# Substitutions in a minibinder against an ArnR1-like protein

The target was an ArnR1-like winged helix-turn-helix domain-containing protein from a Candidatus Verstraetearchaeota archaeon.

Target sequence: MLEVRNKHRGDSQKMSEEKLSETELAILDALRKGMTSRGDISKHVMKIVAKSRQYGGSAALRGFAIVFGDSLESLVKKGILEKKGGIFGEKYSLTDKGKEIVARYEEELNKLKAD

Starting binder sequence: SEEEEEEAADIAILREFQRISRRVQSLLDRLEAEARRRGDRELKRIVDQGFREKFDIGLDFQSGSREAALKALERLRRLLERLLRVAEA

Predicted starting complex, target first:
């Protein structure tokens, strides 16, 4: 019997390498609050992680867009989100695994502050 | 069919948005380089605002509704017109 992934939260330094980033947590917060479109999720995430008081140079906006896109892709690859294409933007939803993770991380998610 | 016509119309909206978005990006990149070369702080501020506005319009376009996408497209057209006037000055 091979036990490849252990889901016990108090349990390991290996789980710390799989811990969700602030951006990934902000994405989950958007989804648990009913946002589904890439645009709506991005607006929510930017308020949390970009500290809305930063002025927008092209480098700062590009940096956010790259990290946000990578974080979405990471969550899809991890099986936490699924996505559906659309002409006016992709839509995302929590998988069963994603719902379990949102429940598990509720305290951390409640600490996030959106502007 | 009606479904094919509606999808084609939606694809046309997306393609137009992408086309104008590329023009806006190119113009902002050019104006940014000009502001740097000239040391023009006012132009730099306008360019930074333009990048931010373009970014926000893009998020609105990706809201998943045709109505929001059409509004975002109109905002993007207005941004392009405004930046073109800045470039002429």
């Amino acid at each position: 019997m091979l036990e490849v992934r252990n889901k016990h939260r108090g349990d390991s330094q290996k789980m710390s390498e799989e811990k969700l980033s602030e951006t990934e947590l902000a994405i989950l917060d958007a989804l648990r609050k009913g946002m589904t479109s890439r645009g709506d999720i991005s607006k929510h995430v930017m308020k949390i992680v970009a500290k809305s008081r930063q002025y927008g140079g092209s480098a700062a906006l590009r940096g956010f867009a790259i990290v946000f896109g990578d974080s979405l892709e990471s969550l899809v690859k991890k099986g936490i989100l699924e996505k559906k294409g659309g002409i006016f933007g992709e839509k995302y939803s929590l998988t069963d695994k994603g719902k379990e993770i949102v429940a598990r991380y509720e305290e951390e998610l409640n600490k996030l502050k959106a502007d | 069919s009606e479904e094919e016509e509606e999808e084609a119309a939606d694809i046309a909206i997306l393609r137009e948005f992408q086309r104008i978005s590329r023009r806006v990006q190119s113009l902002l990149d050019r104006l940014e380089a000009e502001a740097r070369r000239r040391g023009d702080r006012e132009l730099k501020r306008i360019v930074d605002q333009g990048f931010r506005e373009k970014f926000d319009i893009g998020l609105d376009f990706q809201s998943g509704s045709r109505e929001a996408a059409l509004k975002a497209l109109e905002r993007l057209r207005r941004l392009l017109e405004r930046l073109l006037r800045v470039a002429e000055a």

All structures and binding effects described here were predicted by computation, and none was measured experimentally.

## Ser65Asp

The binder was first modified through Ser65Asp, and its predicted affinity for the target held steady. Serine and aspartate alike only grazed target Phe88 from this loop position, so the added charge probably had little to act on. The starting sequence remained the working design.

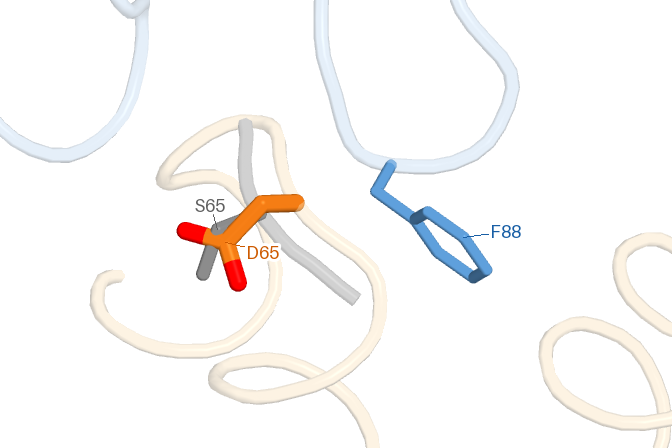
Binder Ser65Asp beside target Phe88, with the old side chain in gray, the new one in orange and the target in blue. Only one of the repeated predictions is pictured each time, with dashes for its possible hydrogen bonds; the text goes by what most predictions agree on, which may be fewer bonds.

## Asp10Asn

Grafting Asp10Asn onto the working design left its modelled grip essentially unchanged. In the binder's first helix, asparagine lay against target Ile87 and Phe88 just as aspartate had. The two side chains are close in size and shape, which suggested that the negative charge was dispensable. The binder kept Asp10.

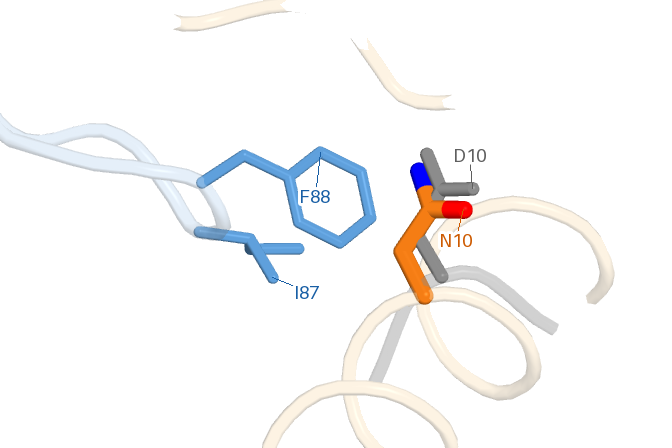
Binder Asp10Asn with target Ile87 and Phe88.

## Glu32Gln

What Glu32Gln did, basically, was leave predicted binding as it was. This first-helix position made only marginal contact with target Ser58, whether it held an acid or an amide. Elsewhere, binder Asp48 came to rest against target Gly56 without evident benefit. The substitution was not retained.

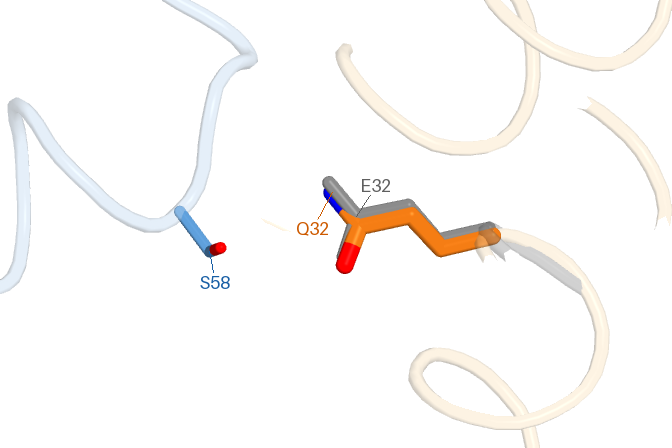
Binder Glu32Gln near target Ser58.

## Ile11Arg+Arg66Lys+Ala69Glu

With Ile11Arg+Arg66Lys+Ala69Glu, the binder's computed hold on the target loosened greatly. Binder Ile11, in the first helix, had only brushed target Ile87, while binder Arg66 and Ala69, in the third, had lain against target Phe88.

The mutant could not be placed reliably on the target, so its new contacts were unknown. A charged glutamate may have been a poor replacement for a methyl group beside an aromatic ring, but that change was not tested alone. The set was discarded.

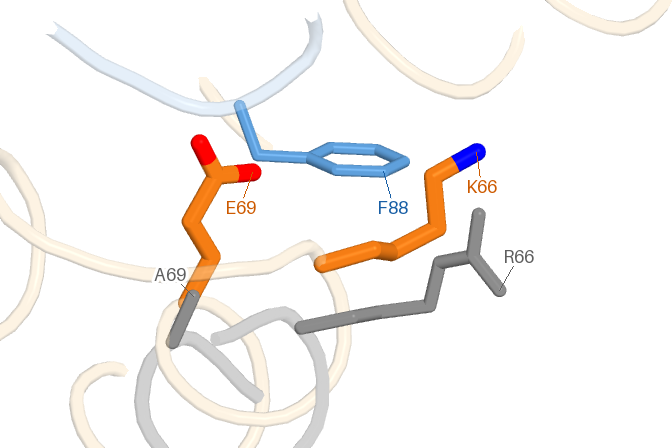
Binder Arg66Lys and Ala69Glu around target Phe88.

## Arg66Lys

Once Arg66Lys was made by itself, the binder was predicted to grip about as tightly as the working design. Lysine, which like arginine has a long hydrocarbon stem, preserved the contact with target Phe88, and binder Ser63 gained a backbone hydrogen bond to target Ser37. The previous loss therefore probably required one or both of the other substitutions. The binder kept Arg66.

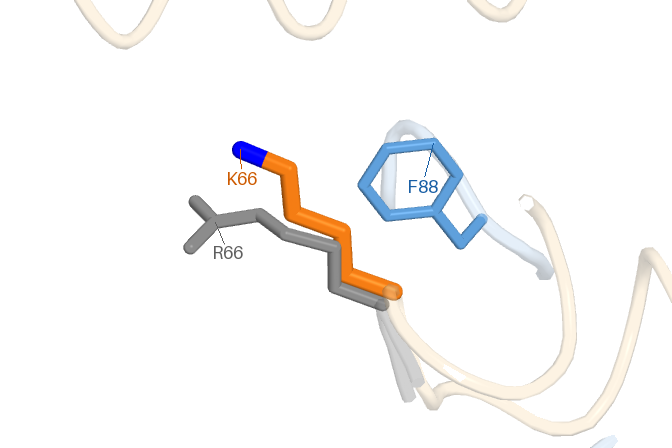
Binder Arg66Lys beside target Phe88.

## Asp10Glu+Phe55Leu+Phe61Ile

The Asp10Glu+Phe55Leu+Phe61Ile mutant was expected to bind far more weakly than the working design. In the binder's second helix, Phe55 had rested on a hydrophobic patch of target Met46, Leu61 and Phe64. Binder Phe61, in the same helix, had met target Phe88, as had binder Asp10.

No dependable model of the complex emerged. Trading aromatic rings for smaller side chains could have left gaps, though the longer acid at position 10 might also have contributed. None of these changes was kept.

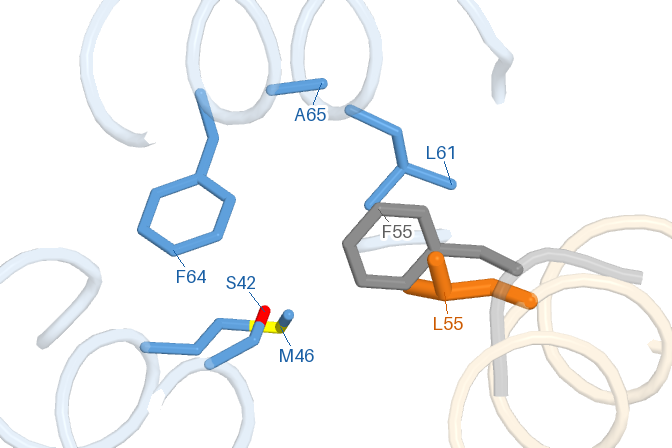
Binder Phe55Leu with target Ser42, Met46, Leu61, Phe64 and Ala65.

## Phe55Trp+Leu59Lys+Phe61Ile

The binder was next modified through Phe55Trp+Leu59Lys+Phe61Ile, and its predicted affinity fell steeply. Binder Leu59, also in the second helix, had leaned on target Ser42 and Lys43.

The mutant's position on the target was uncertain. The new lysine may have been repelled by target Lys43, tryptophan may have crowded the hydrophobic patch, or isoleucine may have covered target Phe88 poorly. The working design stayed as it was.

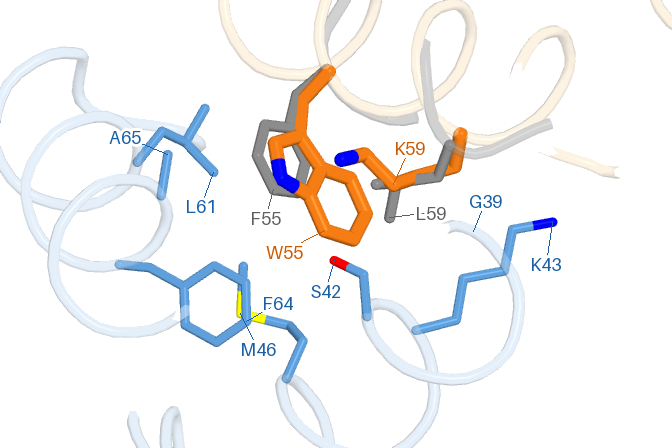
Binder Phe55Trp and Leu59Lys with target residues including Ser42, Lys43, Met46, Leu61 and Phe64.

## Phe51Ala+Leu59Ala+Gln62Glu

Grafting Phe51Ala+Leu59Ala+Gln62Glu onto the working design improved its modelled grip. All three sites lay in the binder's second helix. Binder Glu62 preserved the backbone-to-backbone hydrogen bond that glutamine had made with target Gly39, and it now also nestled against target Arg38 and Gly89, forming a salt bridge with the arginine.

Binder Ala51 still met target Ser58, while binder Ala59 kept its contact with target Lys43 and exchanged target Ser42 for Gly39. Elsewhere, binder Asp29 gained a salt bridge with target Arg62, and binder Phe55 reached target Ser42. Better charge pairing and a closer fit around the small alanines were both plausible causes. This mutant became the working design.

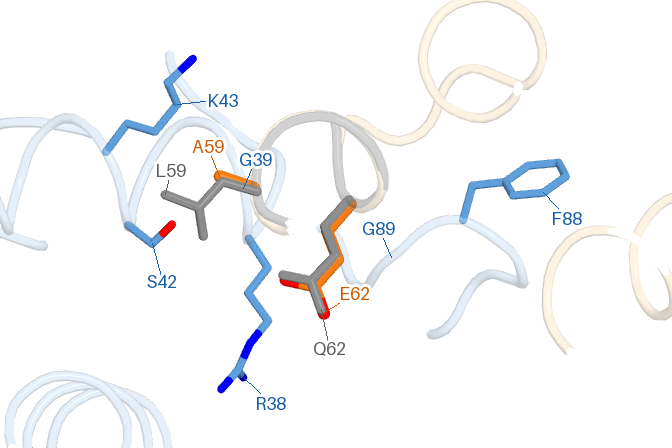
Binder Gln62Glu and Leu59Ala with target Arg38, Gly39, Ser42, Lys43, Phe88 and Gly89.

## Ala51Val+Phe55Lys+Arg66Lys

What Ala51Val+Phe55Lys+Arg66Lys did was sharply reduce predicted binding. No trustworthy placement was found for the mutant. Arg66Lys had been harmless on the starting binder, so suspicion fell on the other changes. Lysine at position 55 put a charge where a ring had covered target Met46, Leu61 and Phe64, and valine, at the site facing target Ser58, suits a helix less well than alanine. The set was dropped.

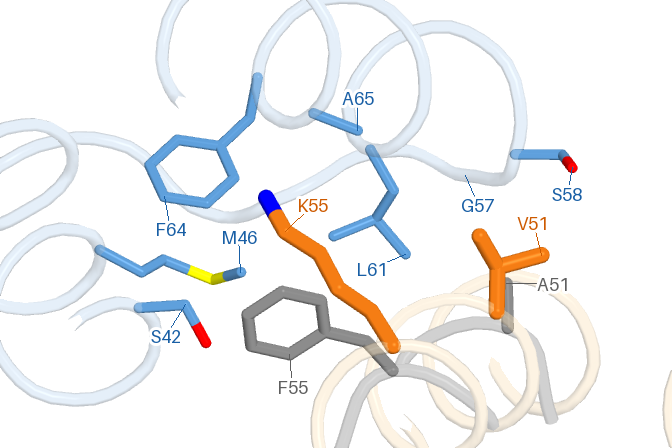
Binder Phe55Lys and Ala51Val, superimposed on the earlier design's pose, with target residues including Met46, Ser58, Leu61 and Phe64.

## Glu62Leu

With Glu62Leu, the binder's predicted hold loosened. Leucine maintained the contacts with target Arg38 and Gly89 and the backbone hydrogen bond with target Gly39, but it could not form the salt bridge. Binder Gln25 gained a contact with target Arg62, which did not make up the difference. This single change suggested that pairing charges with target Arg38 mattered, and the binder kept Glu62.

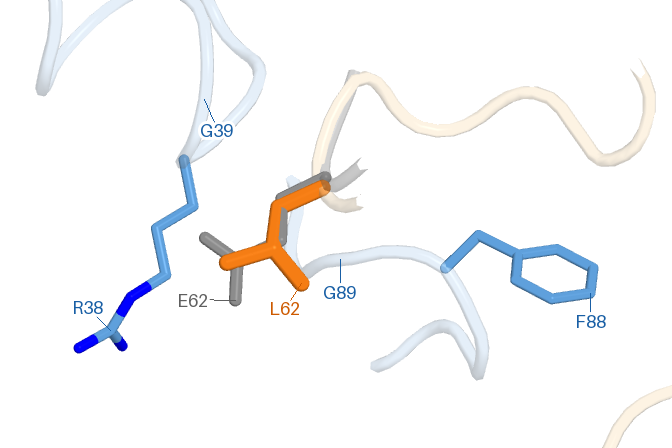
Binder Glu62Leu with target Arg38, Gly39, Phe88 and Gly89.

## Asp10Met

Once Asp10Met was made, the binder was computed to grip far more loosely than the working design. Methionine still lay against target Ile87 and Phe88. However, binder Glu62 lost touch with target Gly89, and the backbone hydrogen bond between binder Gly64 and target Phe88 disappeared. Although a hydrophobic residue might seem to suit such neighbours, its greater length may have disturbed the seating of this target loop. It was not adopted.

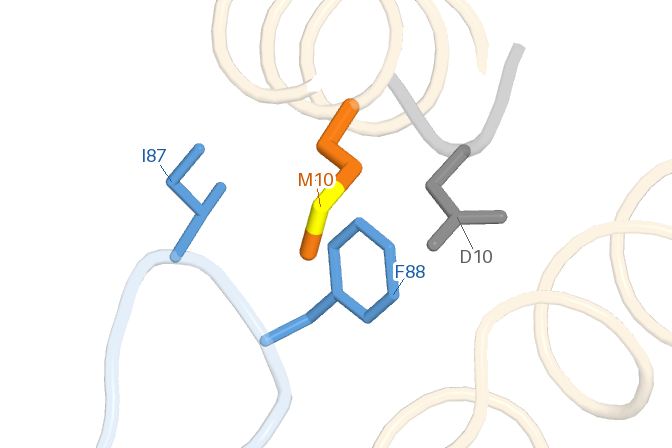
Binder Asp10Met with target Ile87 and Phe88.

## Glu32Lys+Ala59Tyr+Ser63Asn

Compared with the working design, the Glu32Lys+Ala59Tyr+Ser63Asn mutant was expected to bind much more weakly. Binder Glu32 had only skimmed target Ser58, and the binder's loop residue Ser63 had lightly touched target Ser37, Phe88 and Lys91. Binder Ala59, by contrast, had sat directly against target Gly39 and Lys43. Crowding by tyrosine was thus a reasonable guess, but the modelled complex was too uncertain to confirm it. The mutant was set aside.

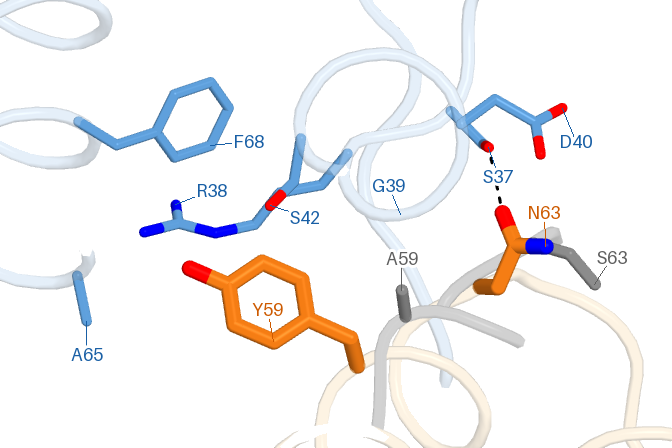
Binder Ala59Tyr and Ser63Asn with target Ser37, Arg38, Gly39, Asp40, Ser42, Ala65 and Phe68.

## Leu14Met

When the binder was modified through Leu14Met, its computed affinity held steady. Methionine took over leucine's contact from the first helix to target Ile87, apparently an even exchange of hydrophobic side chains. Binder Phe55 also picked up a contact with target Lys43. The working design retained Leu14.

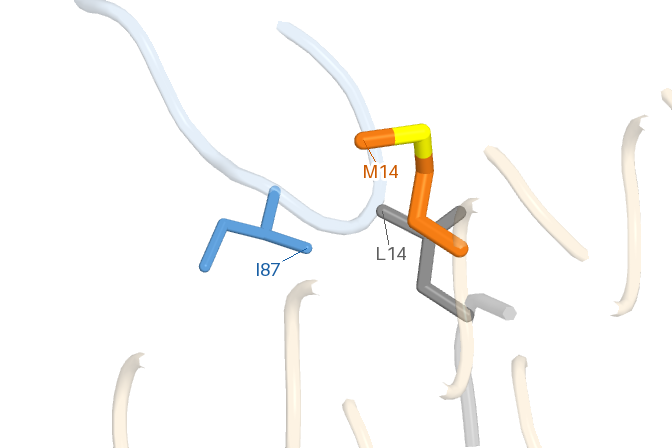
Binder Leu14Met beside target Ile87.

## Ser63Lys

Grafting Ser63Lys onto the working design strengthened its predicted grip. Like serine, lysine made only glancing contact with target Ser37, Phe88 and Lys91, but it also came within reach of target Asp40. Attraction between these opposite charges may have helped, although no salt bridge appeared and such light contacts did not fully explain the gain. The substitution was carried forward into the working design.

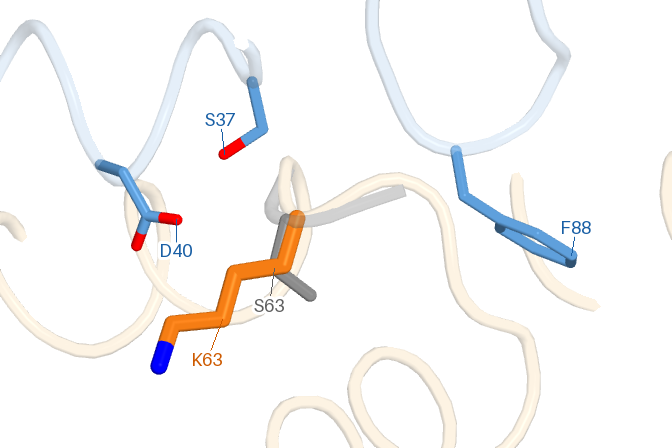
Binder Ser63Lys with target Ser37, Asp40 and Phe88.

## Glu42Arg

What Glu42Arg did, in essence, was leave modelled binding where it stood. Neither residue at this second-helix position made lasting contact with the target, which probably explained why even a charge reversal was tolerated. It was not kept.

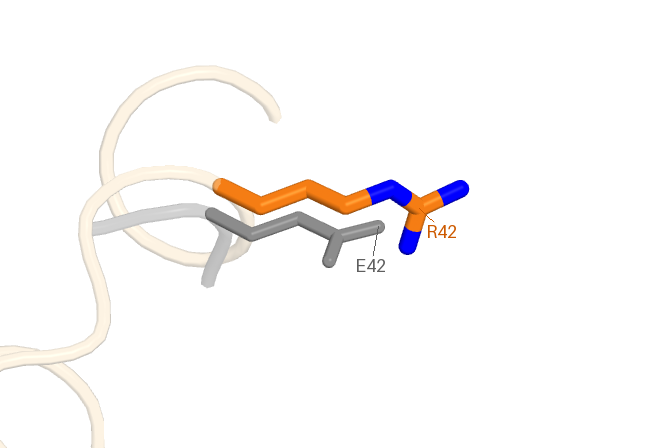
Binder Glu42Arg, with no target residue near enough to be drawn.

## Phe55His

With Phe55His, the binder's computed hold weakened. In the working design, phenylalanine had contacted target Ser42, Lys43, Met46, Leu61 and Phe64. Histidine still reached the hydrophobic residues but lost target Ser42 and Lys43. Its smaller, more polar ring presumably covered this surface less well, and the binder kept Phe55.

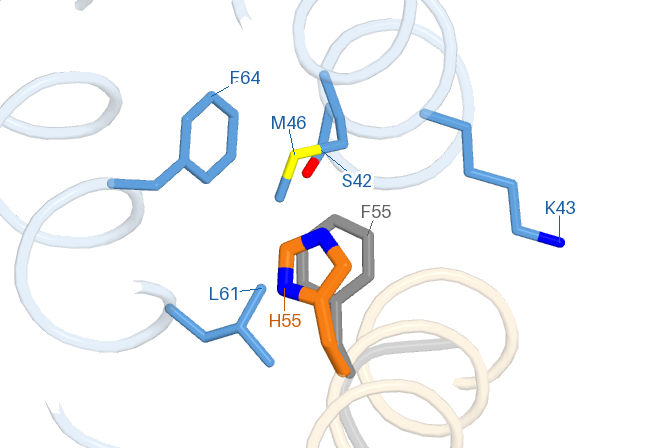
Binder Phe55His with target Ser42, Lys43, Met46, Leu61 and Phe64.

## Asp10His

Once Asp10His was made, the binder was predicted to grip much more loosely than the working design. Histidine met target Ile87 and Phe88 as aspartate had, so the contacts alone did not explain the loss. Since asparagine had been tolerated and methionine had not, size and shape seemed to matter more here than charge. Aspartate stayed.

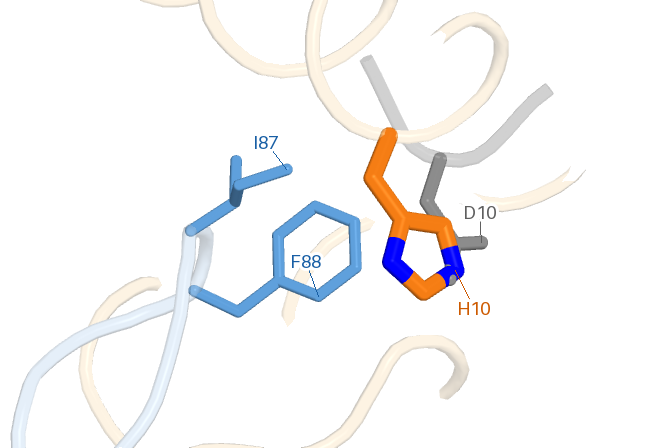
Binder Asp10His with target Ile87 and Phe88.

## Glu32Asp

The Glu32Asp mutant was expected to bind about as tightly as the working design. The shorter acid lost its faint contact with target Ser58, and the hydrogen bond from binder Gln25 to that serine also vanished. Neither interaction appeared to contribute much. The working design was unchanged.

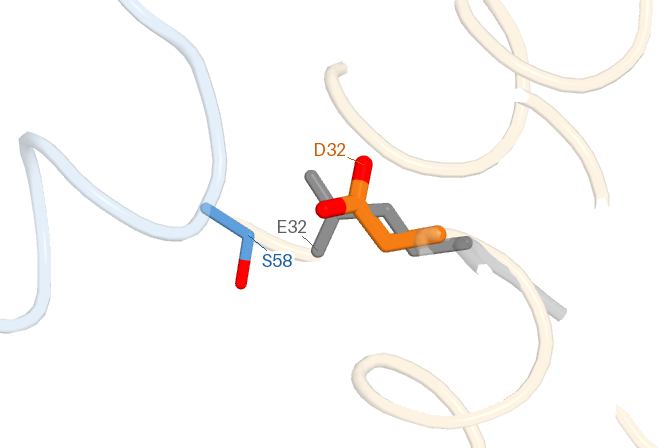
Binder Glu32Asp with target Ser58.

## Phe55His+Lys63Asp+Arg66Phe

The binder was modified through Phe55His+Lys63Asp+Arg66Phe, and its predicted affinity dropped sharply. How the mutant would sit on the target was unresolved. Histidine had already been unfavorable at the hydrophobic patch when introduced alone. The larger loss here may have reflected repulsion between binder Asp63 and target Asp40, or a poor fit of the new phenylalanine where arginine had met target Phe88. The set was rejected.

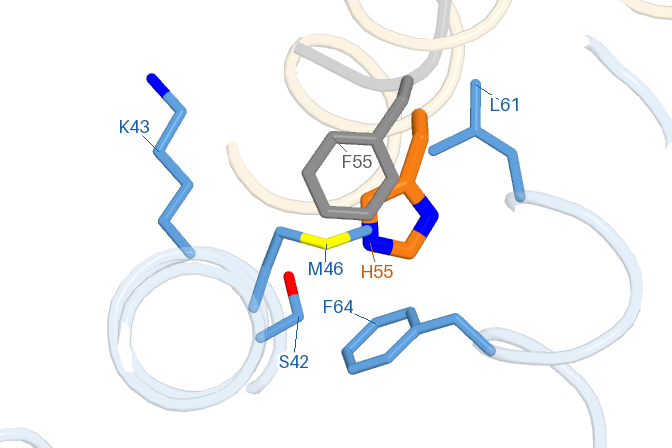
Binder Phe55His, superimposed on the earlier design's pose, with target Ser42, Lys43, Met46, Leu61 and Phe64.

## The resulting design

The best design carried Phe51Ala+Leu59Ala+Gln62Glu+Ser63Lys. It was predicted to bind far better than the starting binder, and its interface was modelled with confidence.

Final binder sequence: SEEEEEEAADIAILREFQRISRRVQSLLDRLEAEARRRGDRELKRIVDQGAREKFDIGADFEKGSREAALKALERLRRLLERLLRVAEA

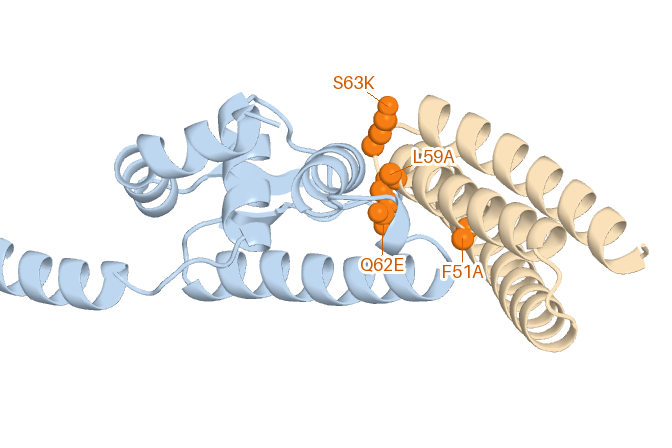
The whole final complex, with the target in pale blue, the binder in pale orange and the side chains that differ from the start as orange spheres.

## What the predictions favored

The predictions favored a binder that covered two hydrophobic sites. Binder Phe55 lay on target Met46, Leu61 and Phe64. The target loop bearing Ile87 and Phe88 was cradled by binder Asp10, Ile13, Leu14, Phe61, Arg66 and Ala69, with a backbone hydrogen bond from binder Gly64. Within that cradle, position 10 suited a short aspartate or asparagine, position 14 accepted leucine or methionine, and position 66 arginine or lysine.

Around these sites, the models preferred complementary charges, most clearly binder Glu62 against target Arg38 and, more tentatively, binder Lys63 near target Asp40. Binder Asp60 and Asp29 formed further salt bridges with target Lys43 and Arg62, respectively. Alanine served at binder positions 51 and 59, although neither change was tested alone, while the single changes at positions 32, 42 and 65 made little difference.

The predictions argued most directly against methionine or histidine at binder position 10, histidine at 55 and loss of the acid at 62. On the weaker evidence of combined substitutions, they also discouraged other replacements of binder Phe55, loss of binder Phe61, lysine or tyrosine at 59, and glutamate at 69.